The target is holo-[acyl-carrier-protein] synthase from Gammaproteobacteria.

Target sequence: MILGIGTDLAVIERVAQAVERRGERFARRILTDYELERFRTHPQPVSYLAKRFAAKEAAAKAIGTGIGKISWQDLEIRSAESGAPQLVLLGAAAERYQNYPQLVCHLSISDDGGLAQAFVVLEARG

Starting minibinder sequence: SPSPELENPSYIEVMVEARTALAERDPDEDGRAVIDAIVAEFAAEYGDRFDADYWRSYLYSQL

Here is the predicted structure of the unmutated complex.
Amino acid sequence: MILGIGTDLAVIERVAQAVERRGERFARRILTDYELERFRTHPQPVSYLAKRFAAKEAAAKAIGTGIGKISWQDLEIRSAESGAPQLVLLGAAAERYQNYPQLVCHLSISDDGGLAQAFVVLEARG
Amino acid sequence: SPSPELENPSYIEVMVEARTALAERDPDEDGRAVIDAIVAEFAAEYGDRFDADYWRSYLYSQL
């Protein structure tokens, strides 16, 4: 059963400008500690951040709350061994689905033409 | 199209700070009070380059 769907687009140049003006603290607002460590050593840190921003916005839309009732820190984008992005719900976000023993989070991320796009589907199995 | 004041600071800067503050607020804290504080911070930093009335109204509508 599909519980929710969300999509979002981020203009990579606007993310670049935000990082330039605000420094790493801007990234720290959006990224978990796990993600921030990877941001600091990533060969394309602005693109990395834009993808996580878009992914978390899409996830919050799929949850139906937006960011506010759940935080950026309640959402974490990991990499599967294949390199595919993997959405993990934490804290308050995870608690909203505690009655769904087989929640599946589908995430796709793409970038082209200076845009980062994310697409999230939340599915209850079983 | 956004005004020059809205582009400095950019849309994403304002939204990230406001949403972060809303997510970090105490459960009983009024969301409008949180937004007022963020708007005041940007207004103090950017002066006339920041349209405080526009941003307050827009962020209130997102609650």

All structures and effects on binding described here are computed rather than measured, and reflect how a structure prediction model judges the interface.

## Variant 1: Ile12, Gly31 and Tyr46

Changing the binder's Ile12 to Pro, Gly31 to Pro and Tyr46 to Phe increases predicted affinity. In helix 1, Pro12 keeps isoleucine's contacts with target Arg14 and Phe53 and exchanges Phe26 for Val15, while nearby binder Ser10 gains contact with Arg14 and a hydrogen bond to its backbone. In helix 2, Phe46 rests against target Arg21, whereas tyrosine only grazed Arg22. Position 31 has no stable contact in either form. No substitution can be credited alone, and all three are carried forward.

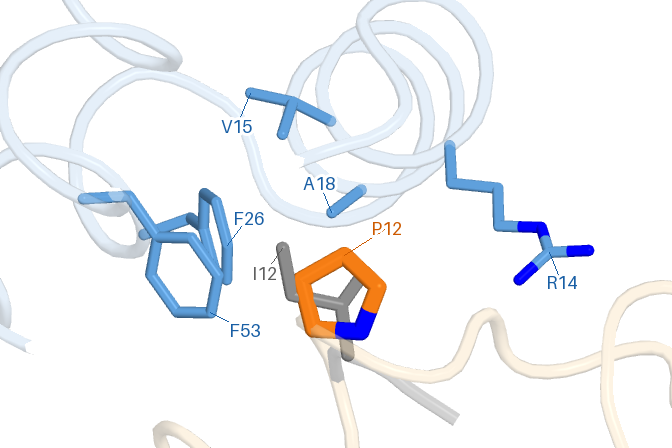
Ile12 to Pro, with the old side chain in gray, the new one in orange and target Arg14, Val15, Ala18, Phe26 and Phe53 in blue. Throughout, dashed lines are the polar contacts of just the one model drawn; the text counts only contacts that most of the models share.

## Variant 2: Pro12

With Pro12 to Asp, the binder is predicted to bind more weakly than the best design so far. Aspartate forms a salt bridge with target Arg14 and still meets Phe53, but leaves Val15, and binder Ser10 releases Arg14. The ion pair probably cannot repay the cost of placing a charge in partly hydrophobic surroundings. Proline stays.

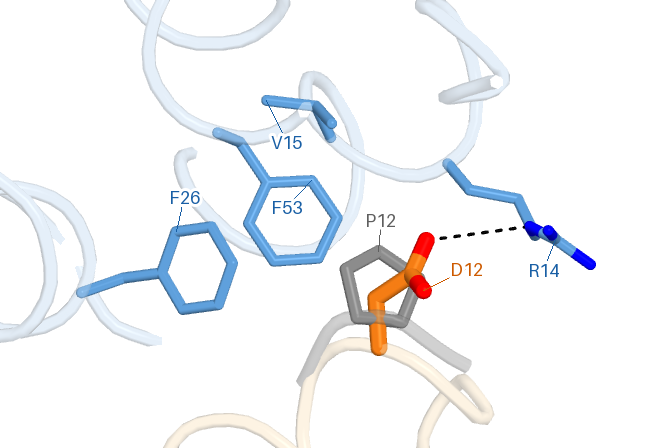
Pro12 to Asp beside target Arg14, Val15, Phe26 and Phe53.

## Variant 3: Glu17

Glu17 to Tyr leaves predicted affinity essentially unchanged. This helix 1 position trades its salt bridge with target Arg29 for packing against Arg22 and Arg29, and binder Thr20 loses touch with Arg29. Aromatic rings pair well with arginine, which may offset the missing charge. The substitution is not adopted.

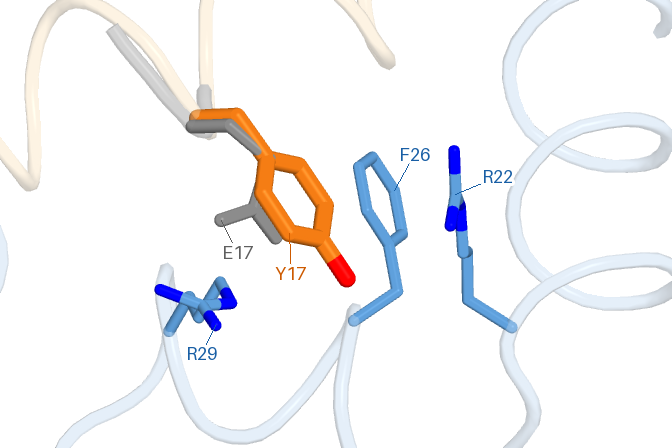
Glu17 to Tyr with target Arg22, Phe26 and Arg29.

## Variant 4: Glu17 again

Glu17 to Asp probably decreases predicted affinity. The salt bridge to target Arg29 survives the shortening. Binder Thr20 loses its Arg29 contact, but that also happens with tyrosine at no evident cost, so the contacts offer no clear explanation. Glutamate is retained.

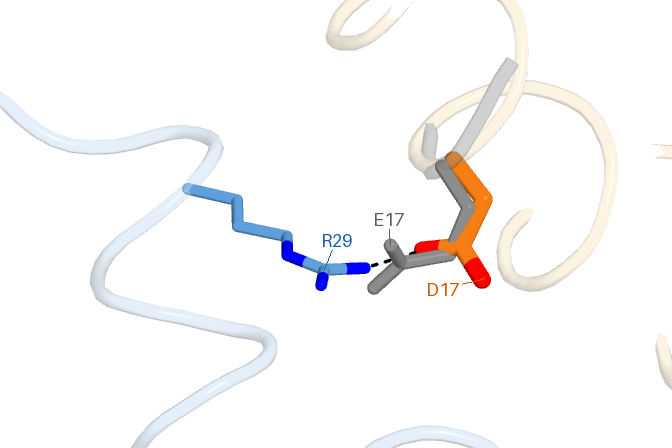
Glu17 to Asp next to target Arg29.

## Variant 5: Glu13

On changing Glu13 to His, the modelled interface deteriorates sharply. Glutamate reaches from helix 1 to lie against target Ala18 and form salt bridges with Arg21 and Arg22. The histidine variant cannot be placed reliably on the target, so its contacts are unknown. A largely neutral ring is presumably a poor replacement for a carboxylate shared between arginines, and Glu13 stays.

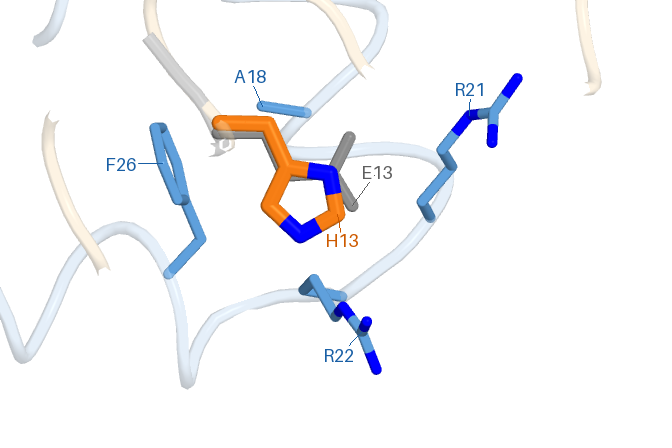
Glu13 to His with target Ala18, Arg21, Arg22 and Phe26.

## Variant 6: Arg25, Glu45 and Phe46

A variant combining Arg25 to Tyr, Glu45 to Leu and Phe46 to Gln is predicted to bind far more weakly. In the best design so far, Glu45 pairs with target Arg22 and Phe46 leans on Arg21, while the binder's loop residue Arg25 has no lasting contact. No dependable binding arrangement emerges for the variant, which is set aside. Removing the acid and the ring from helix 2 is a plausible cause, though the effects cannot be separated.

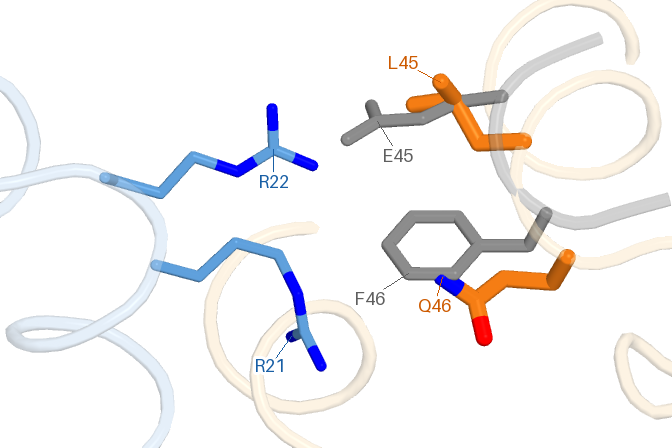
Glu45 to Leu and Phe46 to Gln near target Arg21 and Arg22, with the variant laid onto the earlier design's pose.

## Variant 7: Pro12, Glu13 and Phe46

Predicted affinity falls steeply with Pro12 to Tyr, Glu13 to Trp and Phe46 to Ala. Tyr12 keeps proline's partners, adds target Ala10, Val11 and Phe26, and hydrogen bonds to the Val11 backbone. Trp13, however, touches only target Arg22 and forms no salt bridges, Ala46 no longer reaches Arg21, and binder Ser10 lets go of Arg14. Broader packing apparently cannot make up for a weaker hold on the arginines. None of these substitutions is kept.

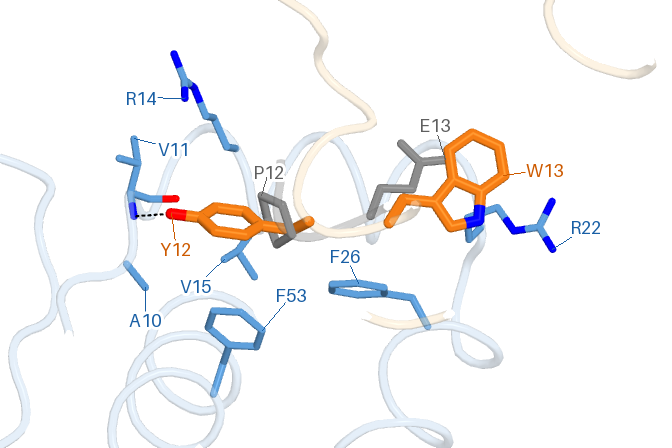
Pro12 to Tyr and Glu13 to Trp among target Ala10, Val11, Arg14, Val15, Arg22, Phe26 and Phe53.

## Variant 8: Glu5, Glu13 and Ala23

Together, Glu5 to Pro, Glu13 to Asp and Ala23 to Gly make the modelled interface much worse. Loop position 5 has no stable contact before or after, and Asp13 keeps the salt bridges to target Arg21 and Arg22 but no longer lies along their side chains. In helix 1, Ala23 touched target Gly68 and Ser71 and shared a backbone hydrogen bond with Gly68, which glycine merely brushes. Binder Thr20 also loses its hydrogen bond to target Trp72.

New contacts with target Phe53 and Ile67 do not compensate. The shorter acid and the helix-loosening glycine may both contribute, and the variant is dropped.

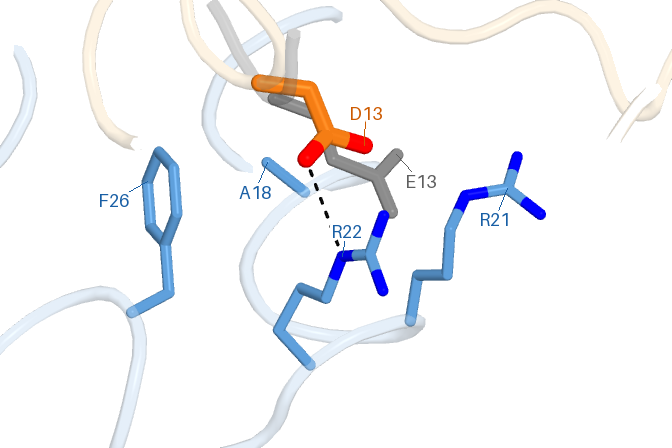
Glu13 to Asp beside target Ala18, Arg21, Arg22 and Phe26.

## Variant 9: Glu5, Arg19 and Phe46

Glu5 to Arg, Arg19 to Gln and Phe46 to Met lower predicted affinity. In helix 1, Gln19 preserves packing with target Ile67 and Trp72 but reduces the salt bridge with Glu57 to a hydrogen bond. Met46 hardly reaches target Arg21, which now has the like-charged binder Arg49 nearby, and position 5 remains unengaged. Poorer charge pairing and the missing ring could each matter. The best design so far stands.

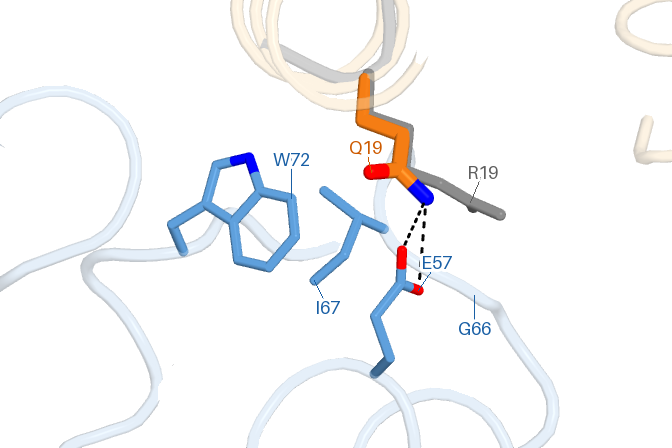
Arg19 to Gln with target Glu57, Gly66, Ile67 and Trp72.

## Variant 10: Leu22

The Leu22 to Glu variant is predicted to bind more weakly. This helix 1 leucine only skims target Gly68, whereas glutamate sits against it. Closer contact does not explain the decline, although a carboxylate may pay to shed water there without gaining a charged partner. Leucine stays.

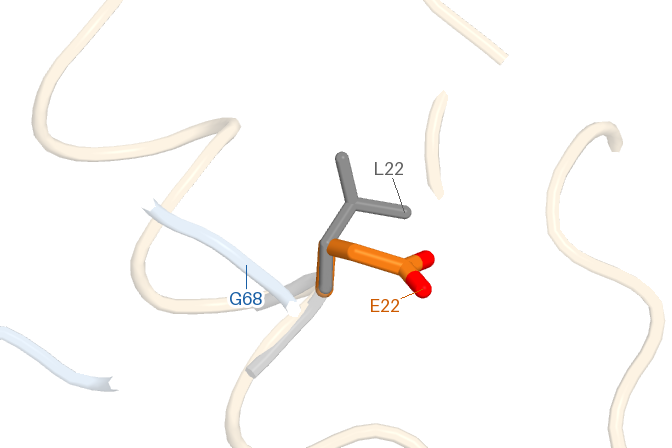
Leu22 to Glu next to target Gly68.

## Variant 11: Pro4, Arg19 and Thr20

The modelled interface deteriorates with Pro4 to Gln, Arg19 to Glu and Thr20 to Asp. Loop position 4 remains at the fringe of target Arg14. Glu19 still meets target Ile67 and Trp72 but cannot pair with Glu57, and Asp20 exchanges threonine's hydrogen bond to Trp72 for a salt bridge with target Arg29. Elsewhere the binder gains contact with target Ile67 and loses it with Ser71. The charge reversal is a likely contributor, though it is not isolated, and nothing is carried forward.

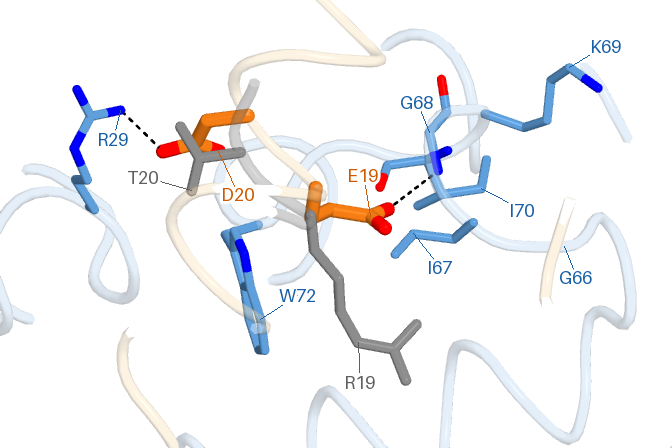
Arg19 to Glu and Thr20 to Asp with target Arg29, Trp72 and the loop from Gly66 to Ile70.

## Variant 12: Ser10

The Ser10 to Leu variant is predicted to bind more tightly. Serine, in the loop before helix 1, touched target Arg14 and hydrogen bonded to its backbone, while leucine makes only glancing contact with Arg21. Binder Glu5 now hydrogen bonds through its backbone to target Arg14 and forms a salt bridge with Lys61, although it also approaches the like-charged Asp8. Binder Thr20 loses its hydrogen bond to target Trp72, and Ala23 its packing against target Gly68.

The benefit may be indirect, arising from a rearranged N-terminal loop. Leu10 joins the best design so far.

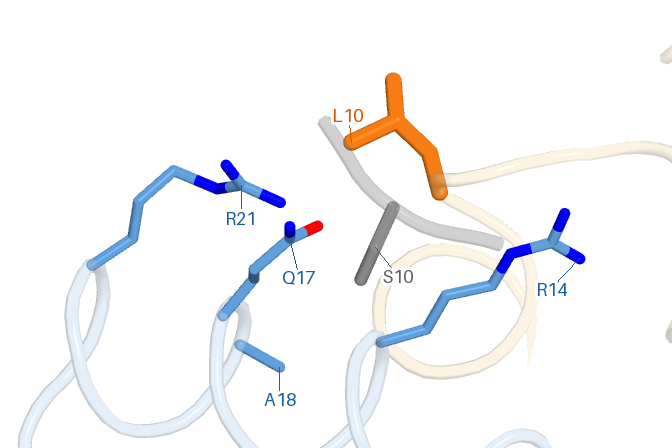
Ser10 to Leu near target Arg14, Gln17, Ala18 and Arg21.

## Variant 13: Ala23

With Ala23 to Thr, the modelled interface improves. Alanine at this stage rests only on target Ser71, whereas threonine also reaches Gly68 and Ile70. One helical turn away, binder Arg19 gains contact with Ser71 and a hydrogen bond to the Ile70 backbone. The modestly larger, branched side chain seems to seat helix 1 more snugly against this target loop. Thr23 is carried forward.

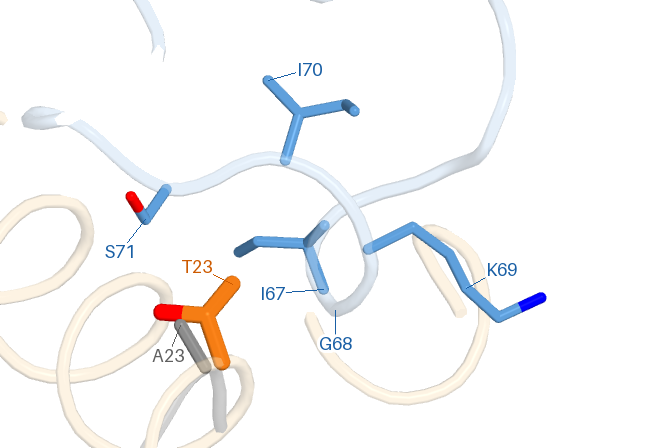
Ala23 to Thr beside the target loop from Ile67 to Ser71.

## Variant 14: Glu13, Val16 and Arg19

Combining Glu13 to Asp, Val16 to Gln and Arg19 to Phe greatly decreases predicted affinity. The variant has no trustworthy placement, so only the old contacts can guide interpretation. Glu13 pairs with target Arg21 and Arg22, Val16 sits among target Phe26, Arg29, Ile30, Phe53 and Trp72, and Arg19 pairs with target Glu57. A shorter acid, a polar amide in a mostly hydrophobic site and a lost positive charge could all undermine helix 1's fit. All three are discarded.

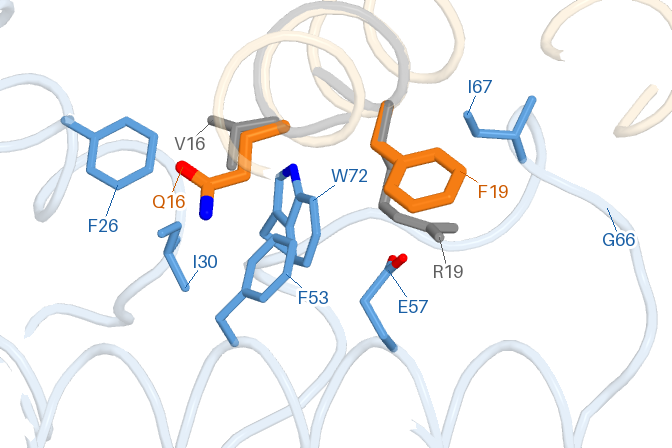
Arg19 to Phe and Val16 to Gln, laid onto the earlier design's pose, with target Phe26, Ile30, Phe53, Glu57, Ile67 and Trp72.

## Variant 15: Phe46

Phe46 to Arg gives a binder predicted to bind much more weakly. Where the ring lay against target Arg21, a positive charge now faces another. Binder Phe42 gains contact with target Arg22, but binder Glu5, Tyr11 and Glu13 lose their respective interactions with target Arg14, Glu57 and Phe26. Repulsion and lost aromatic packing probably shift the binder as a whole. Phenylalanine is retained.

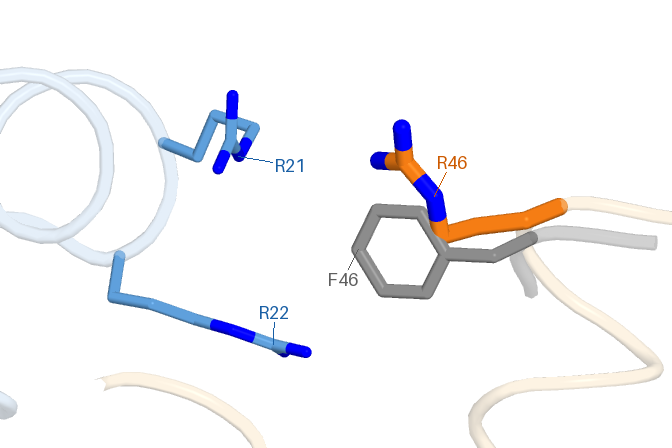
Phe46 to Arg with target Arg21 and Arg22.

## Variant 16: Leu63

Leu63 to Met makes no appreciable difference to predicted affinity. Either side chain at the binder's C-terminus only grazes target Gly66 and Ile67, so a conservative exchange presumably has little to alter. Leucine remains.

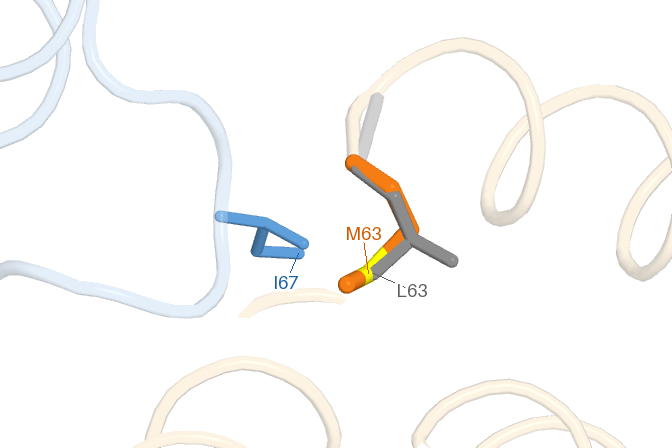
Leu63 to Met near target Ile67.

## Variant 17: Val16, Arg19 and Glu45

Predicted affinity decreases with Val16 to Leu, Arg19 to Thr and Glu45 to Gln. Although larger than valine, Leu16 loses contact with target Phe53, along with the backbone hydrogen bond to Trp72. Thr19 touches target Ile67 and hydrogen bonds to Trp72 but gives up Glu57, Ile70 and Ser71. Gln45 loses the salt bridge to target Arg22, and binder Met15 leaves target Ile67. Lost ion pairs and altered fit may share responsibility, and the variant is not kept.

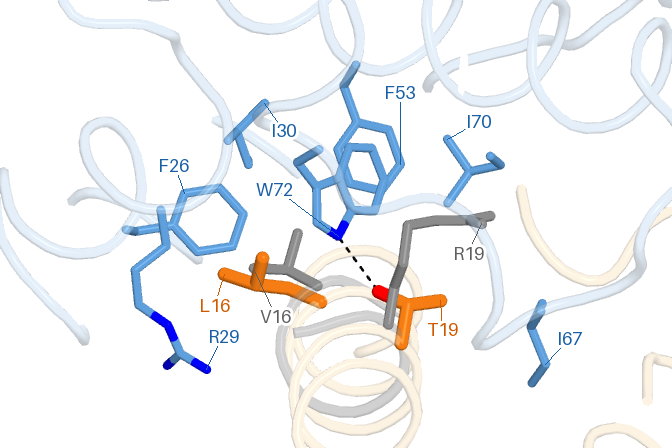
Val16 to Leu and Arg19 to Thr among target Phe26, Arg29, Ile30, Phe53, Ile67, Ile70 and Trp72.

## Variant 18: Asn8

After Asn8 to Asp, the modelled interface is about as good as before. This binder loop residue hydrogen bonds to target Arg14 through its backbone, which may explain why the exchange matters little. Binder Tyr11 switches its hydrogen bond from target Glu57 to the target's own Asp8. Asparagine stays.

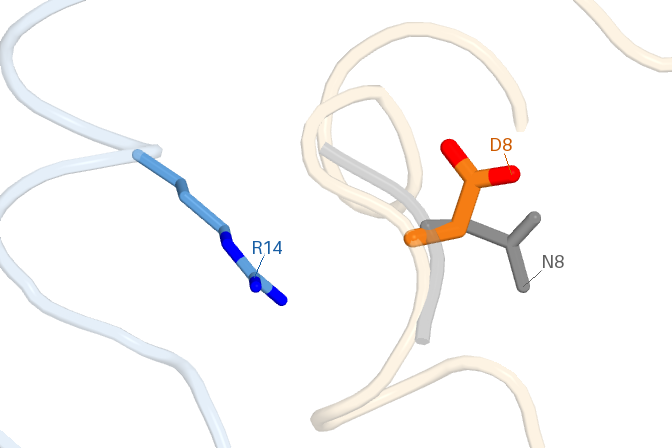
Asn8 to Asp beside target Arg14.

## Variant 19: Glu5

Glu5 to Trp sharply lowers predicted affinity. Glutamate touches target Leu9 and lies near the like-charged Asp8. Tryptophan removes that repulsion, keeps the backbone hydrogen bond to target Arg14, adds one to the Leu9 backbone and spreads over Ala10, Val11, Arg14, Val15 and Phe53. Binder Arg19 also gains contacts.

However, binder Pro12 loses target Val15 and Phe53, and binder Tyr11 its hydrogen bond to target Glu57. The bulky indole appears to compete for a surface the binder already occupies. Glu5 is kept.

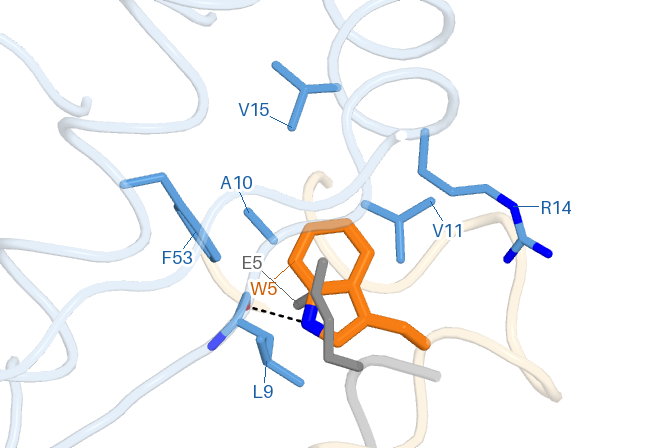
Glu5 to Trp with target Leu9, Ala10, Val11, Arg14, Val15 and Phe53.

## The resulting design

The best design overall is variant 13, which carries Ser10 to Leu, Ile12 to Pro, Ala23 to Thr, Gly31 to Pro and Tyr46 to Phe. It is predicted to bind far more tightly than the starting design, and its interface is modelled with confidence.

Final sequence: SPSPELENPLYPEVMVEARTALTERDPDEDPRAVIDAIVAEFAAEFGDRFDADYWRSYLYSQL

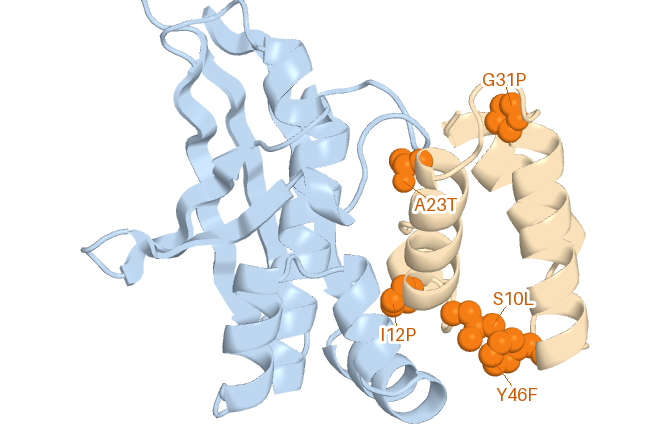
The final complex, with the target in pale blue, the binder in pale orange and the side chains that differ from the start as orange spheres.

## What the target wants from a binder

The predictions favor a helix with a compact hydrophobic center flanked by matched charges. Binder Pro12 and Val16 cover the patch formed by target Val15, Phe26, Ile30, Phe53 and Trp72, supported by binder Tyr11 and Met15. Around them, the favored designs have glutamate at position 13 for target Arg21 and Arg22, and arginine at 19 for target Glu57. Position 17 accepts glutamate or tyrosine against target Arg29, and threonine at 23 suits the target loop around Gly68 better than alanine does.

Helix 2 contributes an acid at 45 for target Arg22 and phenylalanine at 46 for target Arg21, while leucine at loop position 10 seems to help indirectly. The preferences at 16, 19 and 45 are less certain because they rest on combined substitutions.

The predictions disfavor an acid at 12 or 22, loss of the acid at 13, a positive charge at 46 and a bulky ring at 5. Added contacts bring no predicted gain in the variants where they come at the expense of the central hydrophobic packing or the salt bridges around it.